The binder covered a mixed surface on the DUF6894 domain-containing protein from Methylobacterium: one face of a helix, the strands beside it, and loops bearing both greasy and charged side chains. The binder was a nanobody (VHH), numbered here sequentially along its chain rather than by an antibody convention. Every structure and every verdict on binding came from computation, and nothing was measured.

Target sequence: MPRYFFDTNDGLDFRDHIGCEFRDQAALRRGALKAITGLLAAGSEKCDSYSVVLQVRDEQDETIFVIRSVCQIDIQDKF

Starting nanobody: QVQLVESGGGLVQPGRSLRLSCAASGYPLDLISTAWYRQAPGKQRELVASISQFDQINYADSVKGRFTISRDNGKNTVYLQMNSLKPEDTAVYYCNVPGYDYWGQGTQVTVSS

At the start, CDR1 lay against the target's helix and the loop carrying Asp10 and Phe14, CDR2 reached Cys20 and its neighbors, and CDR3 and part of the framework covered the stretch from Leu12 to Ile18. Each candidate carried one swap in the nanobody and was compared with the incumbent, the best design up to that point.

The first candidate changed serine 52 to isoleucine in CDR2, where the serine only grazed the target's Cys20. The swap was predicted to be severely damaging. No reliable bound arrangement emerged, so there were no new contacts to inspect. A branched, greasy side chain may have been a poor substitute for a small polar one.

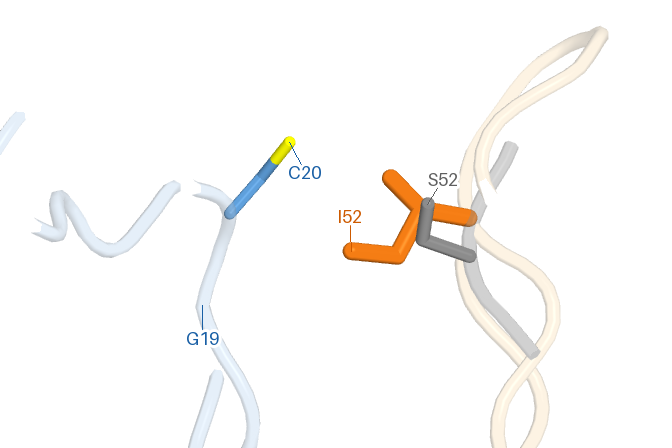
Serine 52 to isoleucine near Gly19 and Cys20, with the old side chain in gray, the new one in orange and target residues in blue. Throughout, dashed lines are the polar contacts of just the one model drawn; the text follows the consensus of the predictions, so the two can differ.

Next came tyrosine 27 to lysine in CDR1. The tyrosine hydrogen-bonded to the target's Asp10 and rested against it and Leu39. The calculation strongly disfavored the change and could not settle on a complex. Lysine can pair with an aspartate, but a flexible charged chain probably could not replace a ring holding a hydroxyl in position.

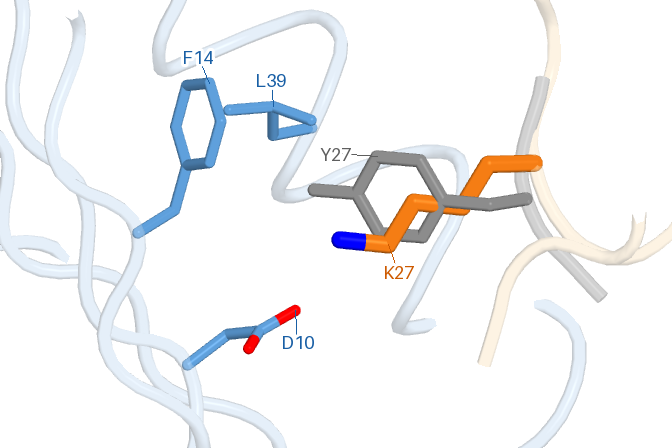
Tyrosine 27 to lysine, with the target's Asp10, Phe14 and Leu39.

Leucine 31 to valine shortened a CDR1 side chain that lay on Gly38 and Leu39 of the target helix. This was predicted to be tolerated, with essentially no change, and the incumbent stayed. Valine reached the same residues, suggesting that a smaller hydrophobic group could cover this spot about equally well.

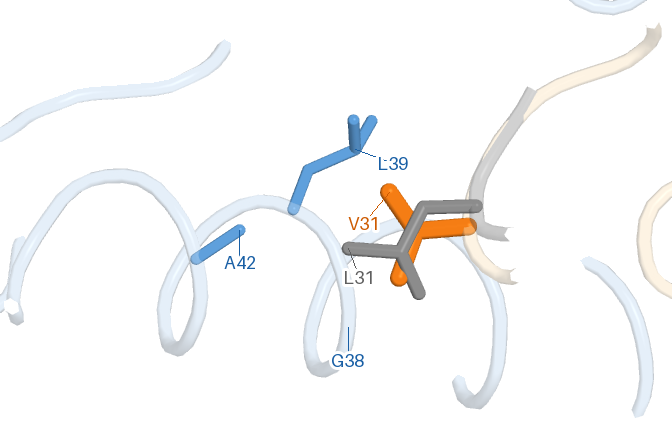
Leucine 31 to valine beside the target's Gly38, Leu39 and Ala42.

The same contact with Gly38 and Leu39 was probed by changing leucine 31 to isoleucine. The modelled interaction got weaker. Isoleucine kept those partners, and the binder's Phe54 even gained a contact with the target's Lys34, so the contacts did not explain the loss. Branching next to the backbone was an unlikely cause by itself, since valine shares it.

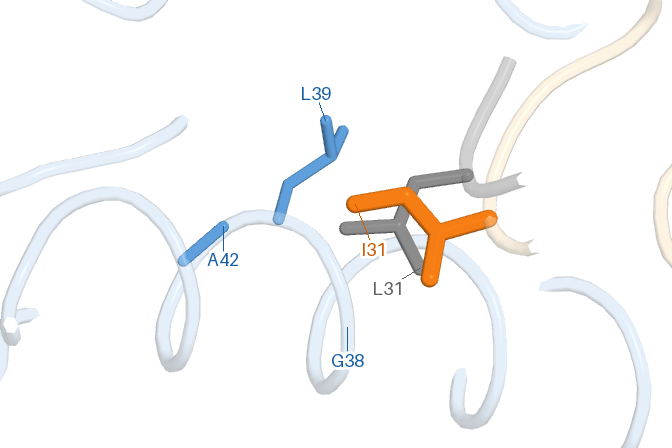
Leucine 31 to isoleucine beside the target's Gly38, Leu39 and Ala42.

Tyrosine 27 to glutamate replaced the ring that bonded to the target's Asp10 and leaned on Leu39. It was expected to hurt badly, and the nanobody could not be placed with confidence. Glutamate would bring negative charge toward an aspartate, although the result with lysine suggested that losing the tyrosine mattered whatever the charge.

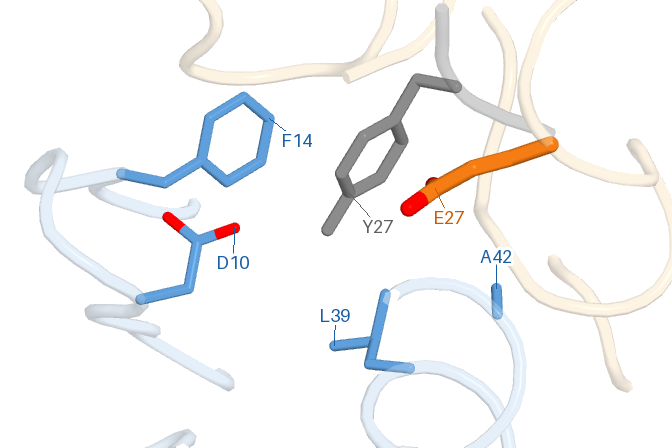
Tyrosine 27 to glutamate among the target's Asp10, Phe14, Leu39 and Ala42.

Serine 52 to glycine removed the side chain that brushed the target's Cys20. Binding was predicted to be greatly impaired, and the model offered no dependable complex. Crowding could not account for this result. Serine perhaps helped to shape CDR2, a role that its faint target contact would not reveal.

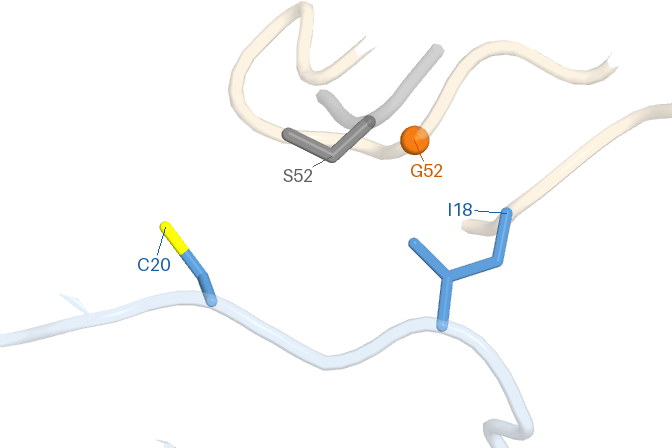
Serine 52 to glycine near the target's Ile18 and Cys20.

In CDR1, isoleucine 32 to phenylalanine enlarged a residue that sat against the target's Phe14. The calculation disfavored it, and the binding geometry became uncertain. Aromatic rings often associate well, but this space may have suited a compact aliphatic group better than a rigid ring.

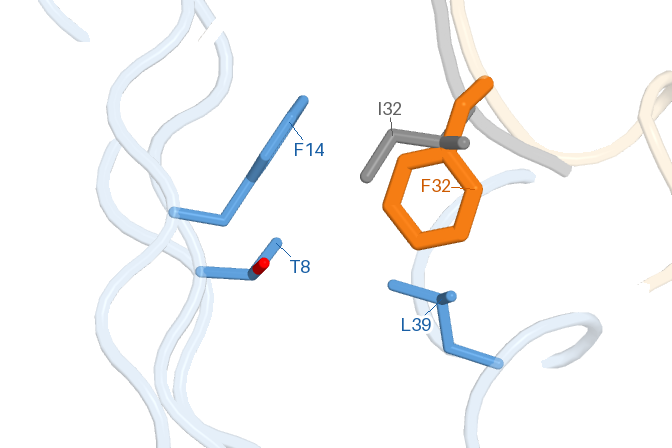
Isoleucine 32 to phenylalanine, with the target's Thr8, Phe14 and Leu39.

Serine 50 to isoleucine altered a CDR2 residue at the fringe of the target's Ile18. The swap was predicted to be highly damaging, leaving no trustworthy complex. Although a greasy partner for Ile18 was chemically plausible, there may have been too little room for one.

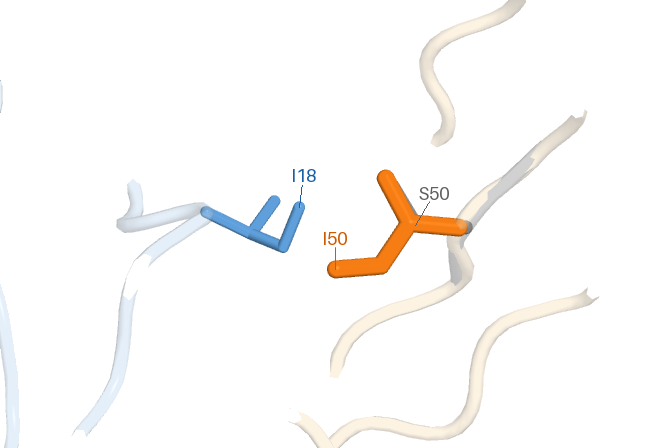
Serine 50 to isoleucine near the target's Ile18, with the variant laid onto the earlier design's pose.

In CDR3, valine 97 to glutamate changed another residue touching the target's Phe14. The modelled interaction got far weaker, and no convincing placement was found. Burying a carboxylate against a phenyl ring would probably cost it its surrounding water while offering no polar partner in return.

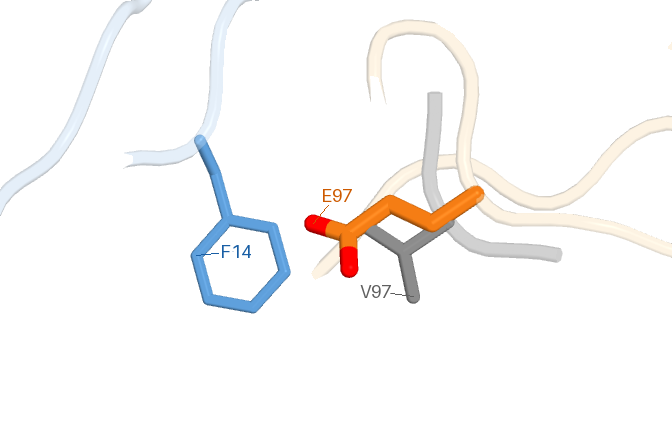
Valine 97 to glutamate beside the target's Phe14.

Leucine 31 to tryptophan put a large ring where leucine had met the target's Gly38 and Leu39. This was predicted to be advantageous, and the candidate became the incumbent. Tryptophan kept those contacts and extended to Ala35, which the binder's Phe54 now touched as well. Glycine and alanine leave a shallow, open patch on a helix, and the broad indole probably covered it more fully.

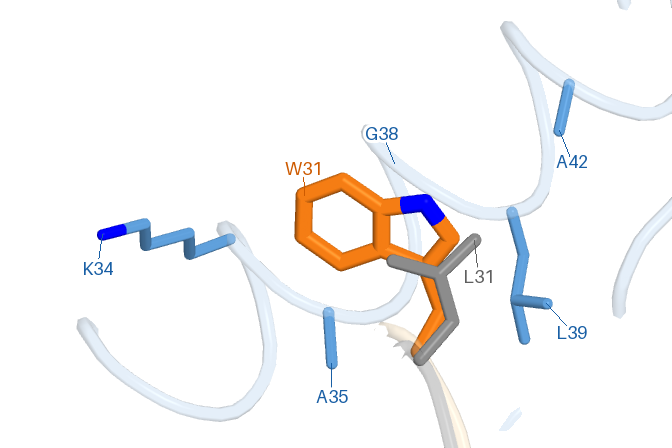
Leucine 31 to tryptophan against the target's Lys34, Ala35, Gly38, Leu39 and Ala42.

With Trp31 in place, the next candidate changed proline 98 to leucine in CDR3, where proline nestled against the target's His17 and Ile18. The swap was expected to hurt. Leucine touched the same residues, so the contacts gave no explanation. Proline's ring restrains the backbone, and that stiffness may have held the loop in a useful shape.

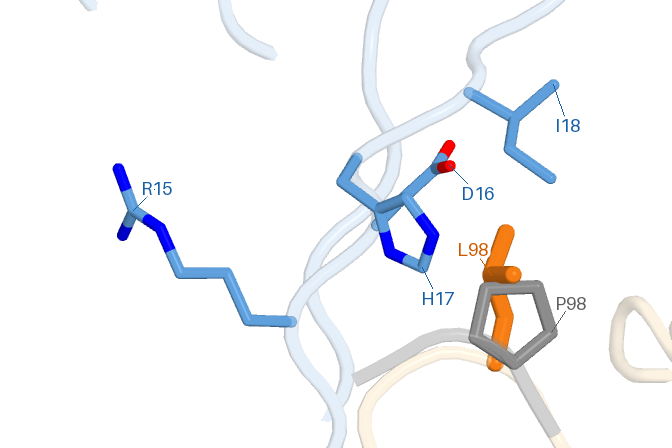
Proline 98 to leucine along the target's Arg15, Asp16, His17 and Ile18.

Proline 98 to glutamine offered a polar side chain in place of the ring that met the target's His17 and Ile18. It was predicted to impair binding. Glutamine kept Ile18 but traded His17 for Asp16. The binder's Gly99 gained a backbone-to-backbone hydrogen bond with the target's Arg15, while framework Tyr37 lost its bond to His17. This rearrangement fitted the idea that proline organized the local fit.

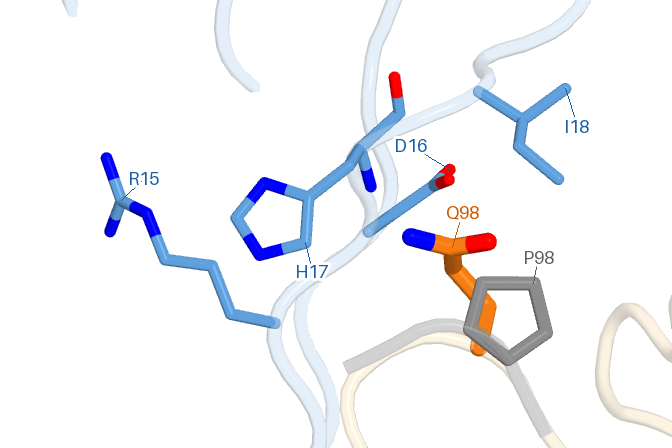
Proline 98 to glutamine along the target's Arg15, Asp16, His17 and Ile18.

Serine 52 to methionine returned to the glancing contact with the target's Cys20. The calculation heavily disfavored it and yielded no credible complex. With flexible methionine, branched isoleucine and glycine all faring poorly, the position seemed to need serine's particular combination of small size and a hydroxyl.

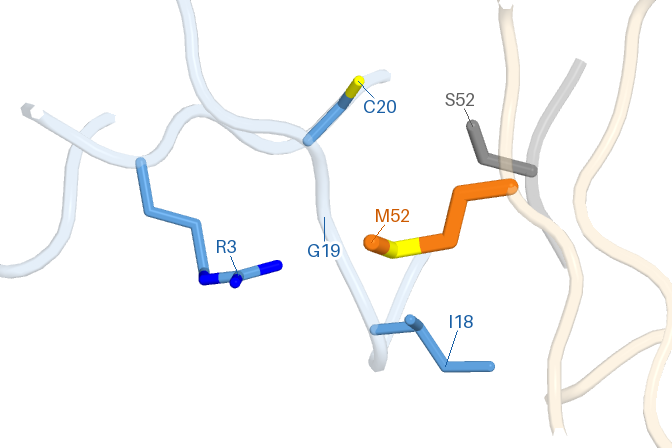
Serine 52 to methionine near the target's Arg3, Ile18, Gly19 and Cys20.

Phenylalanine 54 to leucine changed the CDR2 residue lodged among the target's Phe6, Cys20, Phe22, Gly31 and Ala35. The modelled interaction got much weaker, and the nanobody's position was left unresolved. Leucine is still hydrophobic, but it probably lacked the reach and flat face to fill this partly aromatic pocket.

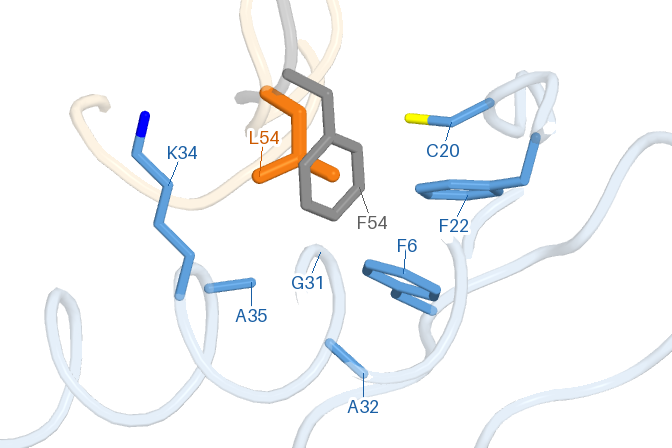
Phenylalanine 54 to leucine among the target's Phe6, Cys20, Phe22, Gly31, Ala32, Lys34 and Ala35.

Tyrosine 27 to phenylalanine removed only a hydroxyl. In this incumbent, the tyrosine bonded to the target's Asp10 and also lay against Leu12, Phe14 and Leu39. The swap was predicted to be very damaging, with no secure placement of the binder. Because the ring remained, this pointed to the hydroxyl, and probably its hydrogen bond to Asp10, as a key part of recognition.

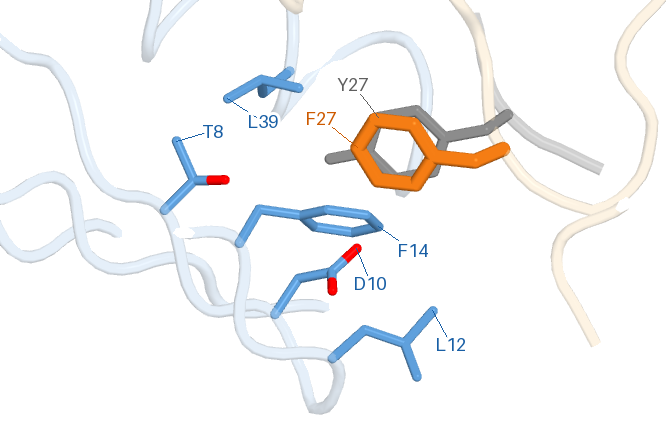
Tyrosine 27 to phenylalanine, with the target's Thr8, Asp10, Leu12, Phe14 and Leu39.

Phenylalanine 54 to serine took the ring out of the target pocket lined by Phe6, Cys20, Phe22, Gly31 and Ala35. This was expected to hurt greatly, and no well-defined complex resulted. So small a polar group would likely leave the greasy hollow mostly empty.

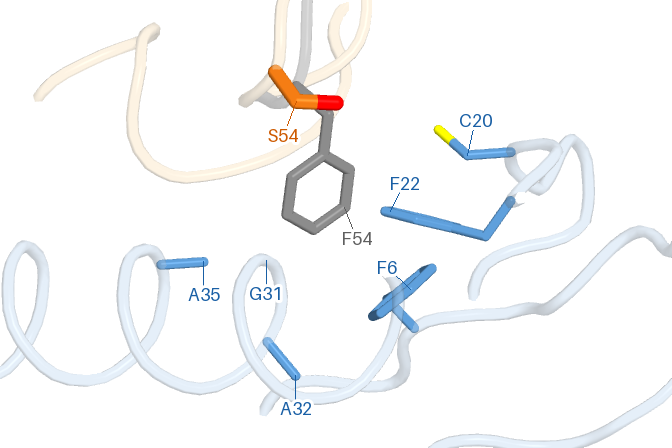
Phenylalanine 54 to serine near the target's Phe6, Cys20, Phe22, Gly31 and Ala35, with the variant laid onto the earlier design's pose.

Phenylalanine 54 to asparagine put an amide in place of the ring in that same pocket. Binding was predicted to be sharply impaired, again without a reliable structure. An amide is flat but short and polar, and together the variants here suggested a need for both aromatic bulk and hydrophobicity.

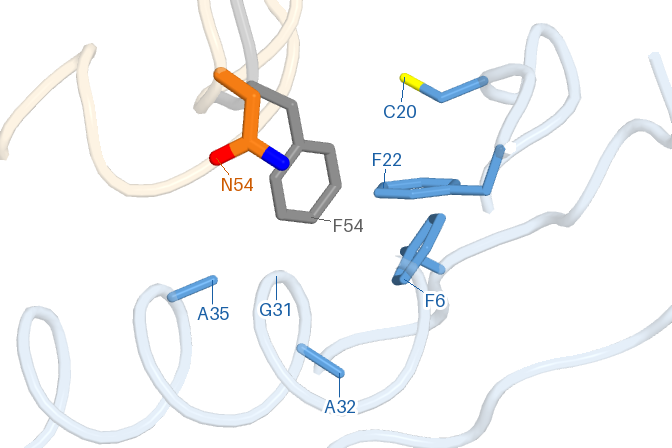
Phenylalanine 54 to asparagine near the target's Phe6, Cys20, Phe22, Gly31 and Ala35, with the variant laid onto the earlier design's pose.

Valine 97 to isoleucine added one carbon to the CDR3 side chain resting on the target's Phe14. The calculation favored it, and it joined Trp31 in a new incumbent. Isoleucine still touched Phe14, while the binder's Val2 lost its contact with that ring. The extra carbon may have made a snugger nonpolar fit, though the contacts alone did not show why it helped.

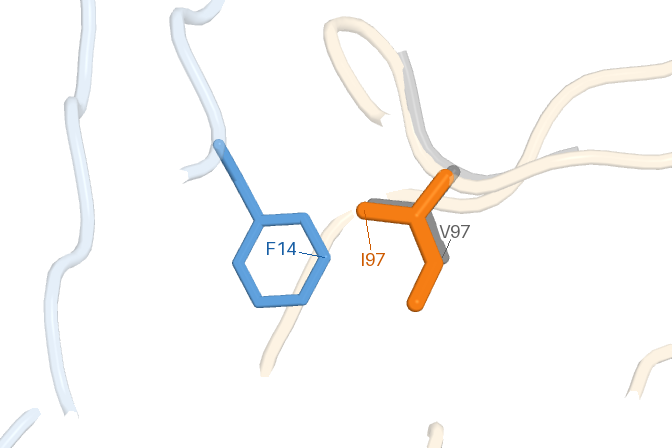
Valine 97 to isoleucine beside the target's Phe14.

Aspartate 30 to arginine reversed the charge of a CDR1 residue that had no steady contact with the target. The swap was predicted to improve binding and was carried forward. Arginine lay near the target's Lys34, a pairing of like charges that could not itself explain the gain. The binder's Pro28 newly touched the target's Leu39, so the benefit may have come indirectly, from a better-seated loop.

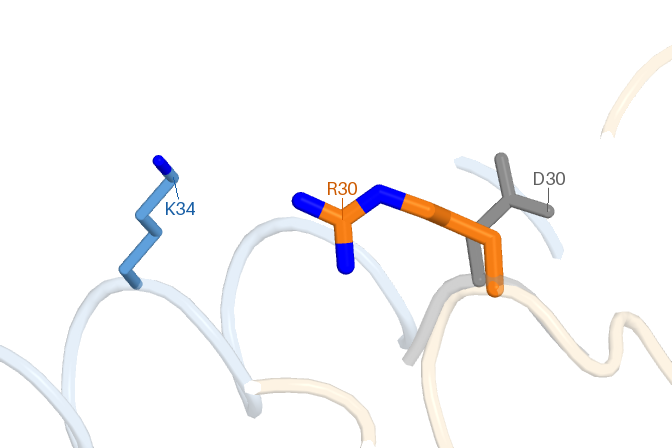
Aspartate 30 to arginine near the target's Lys34.

The best design overall combined Arg30, Trp31 and Ile97. Its modelled interaction was far stronger than that of the starting nanobody, and its interface was predicted with confidence.

Final nanobody: QVQLVESGGGLVQPGRSLRLSCAASGYPLRWISTAWYRQAPGKQRELVASISQFDQINYADSVKGRFTISRDNGKNTVYLQMNSLKPEDTAVYYCNIPGYDYWGQGTQVTVSS

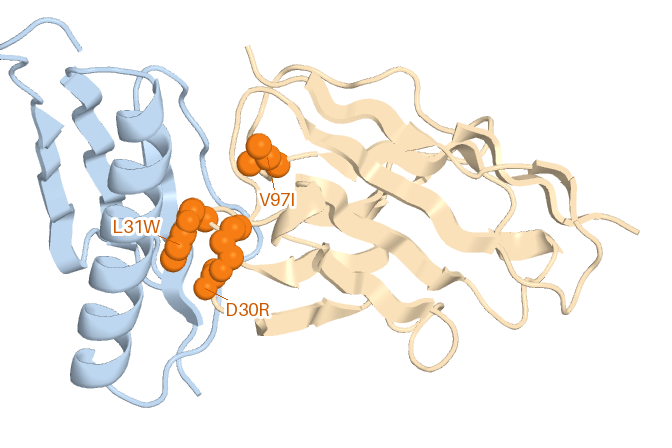
The whole final complex, with the target in pale blue, the binder in pale orange and the side chains that differ from the start as orange spheres.

On this target, the predictions favored a binder with distinct aromatic anchors: Tyr27 offering its hydroxyl to the target's Asp10, Phe54 filling the pocket by Phe6 and Phe22, and Trp31 spread over the helix from Lys34 to Leu39. Against the target's Phe14 they favored aliphatic side chains, with isoleucine at binder positions 32 and 97. They also preferred proline at 98 and small serines at 50 and 52, near the target's Ile18 and Cys20, and arginine over aspartate at 30 for reasons that remained unclear. The binder's Tyr37 and Gln56 supplied modelled hydrogen bonds to the target's His17 and the backbone of Glu21, but neither was varied. The calculations argued against losing the hydroxyl at 27 or the rings at 54 and 98, placing a negative charge at 97 or a ring at 32, and replacing either serine merely because its contact looked slight.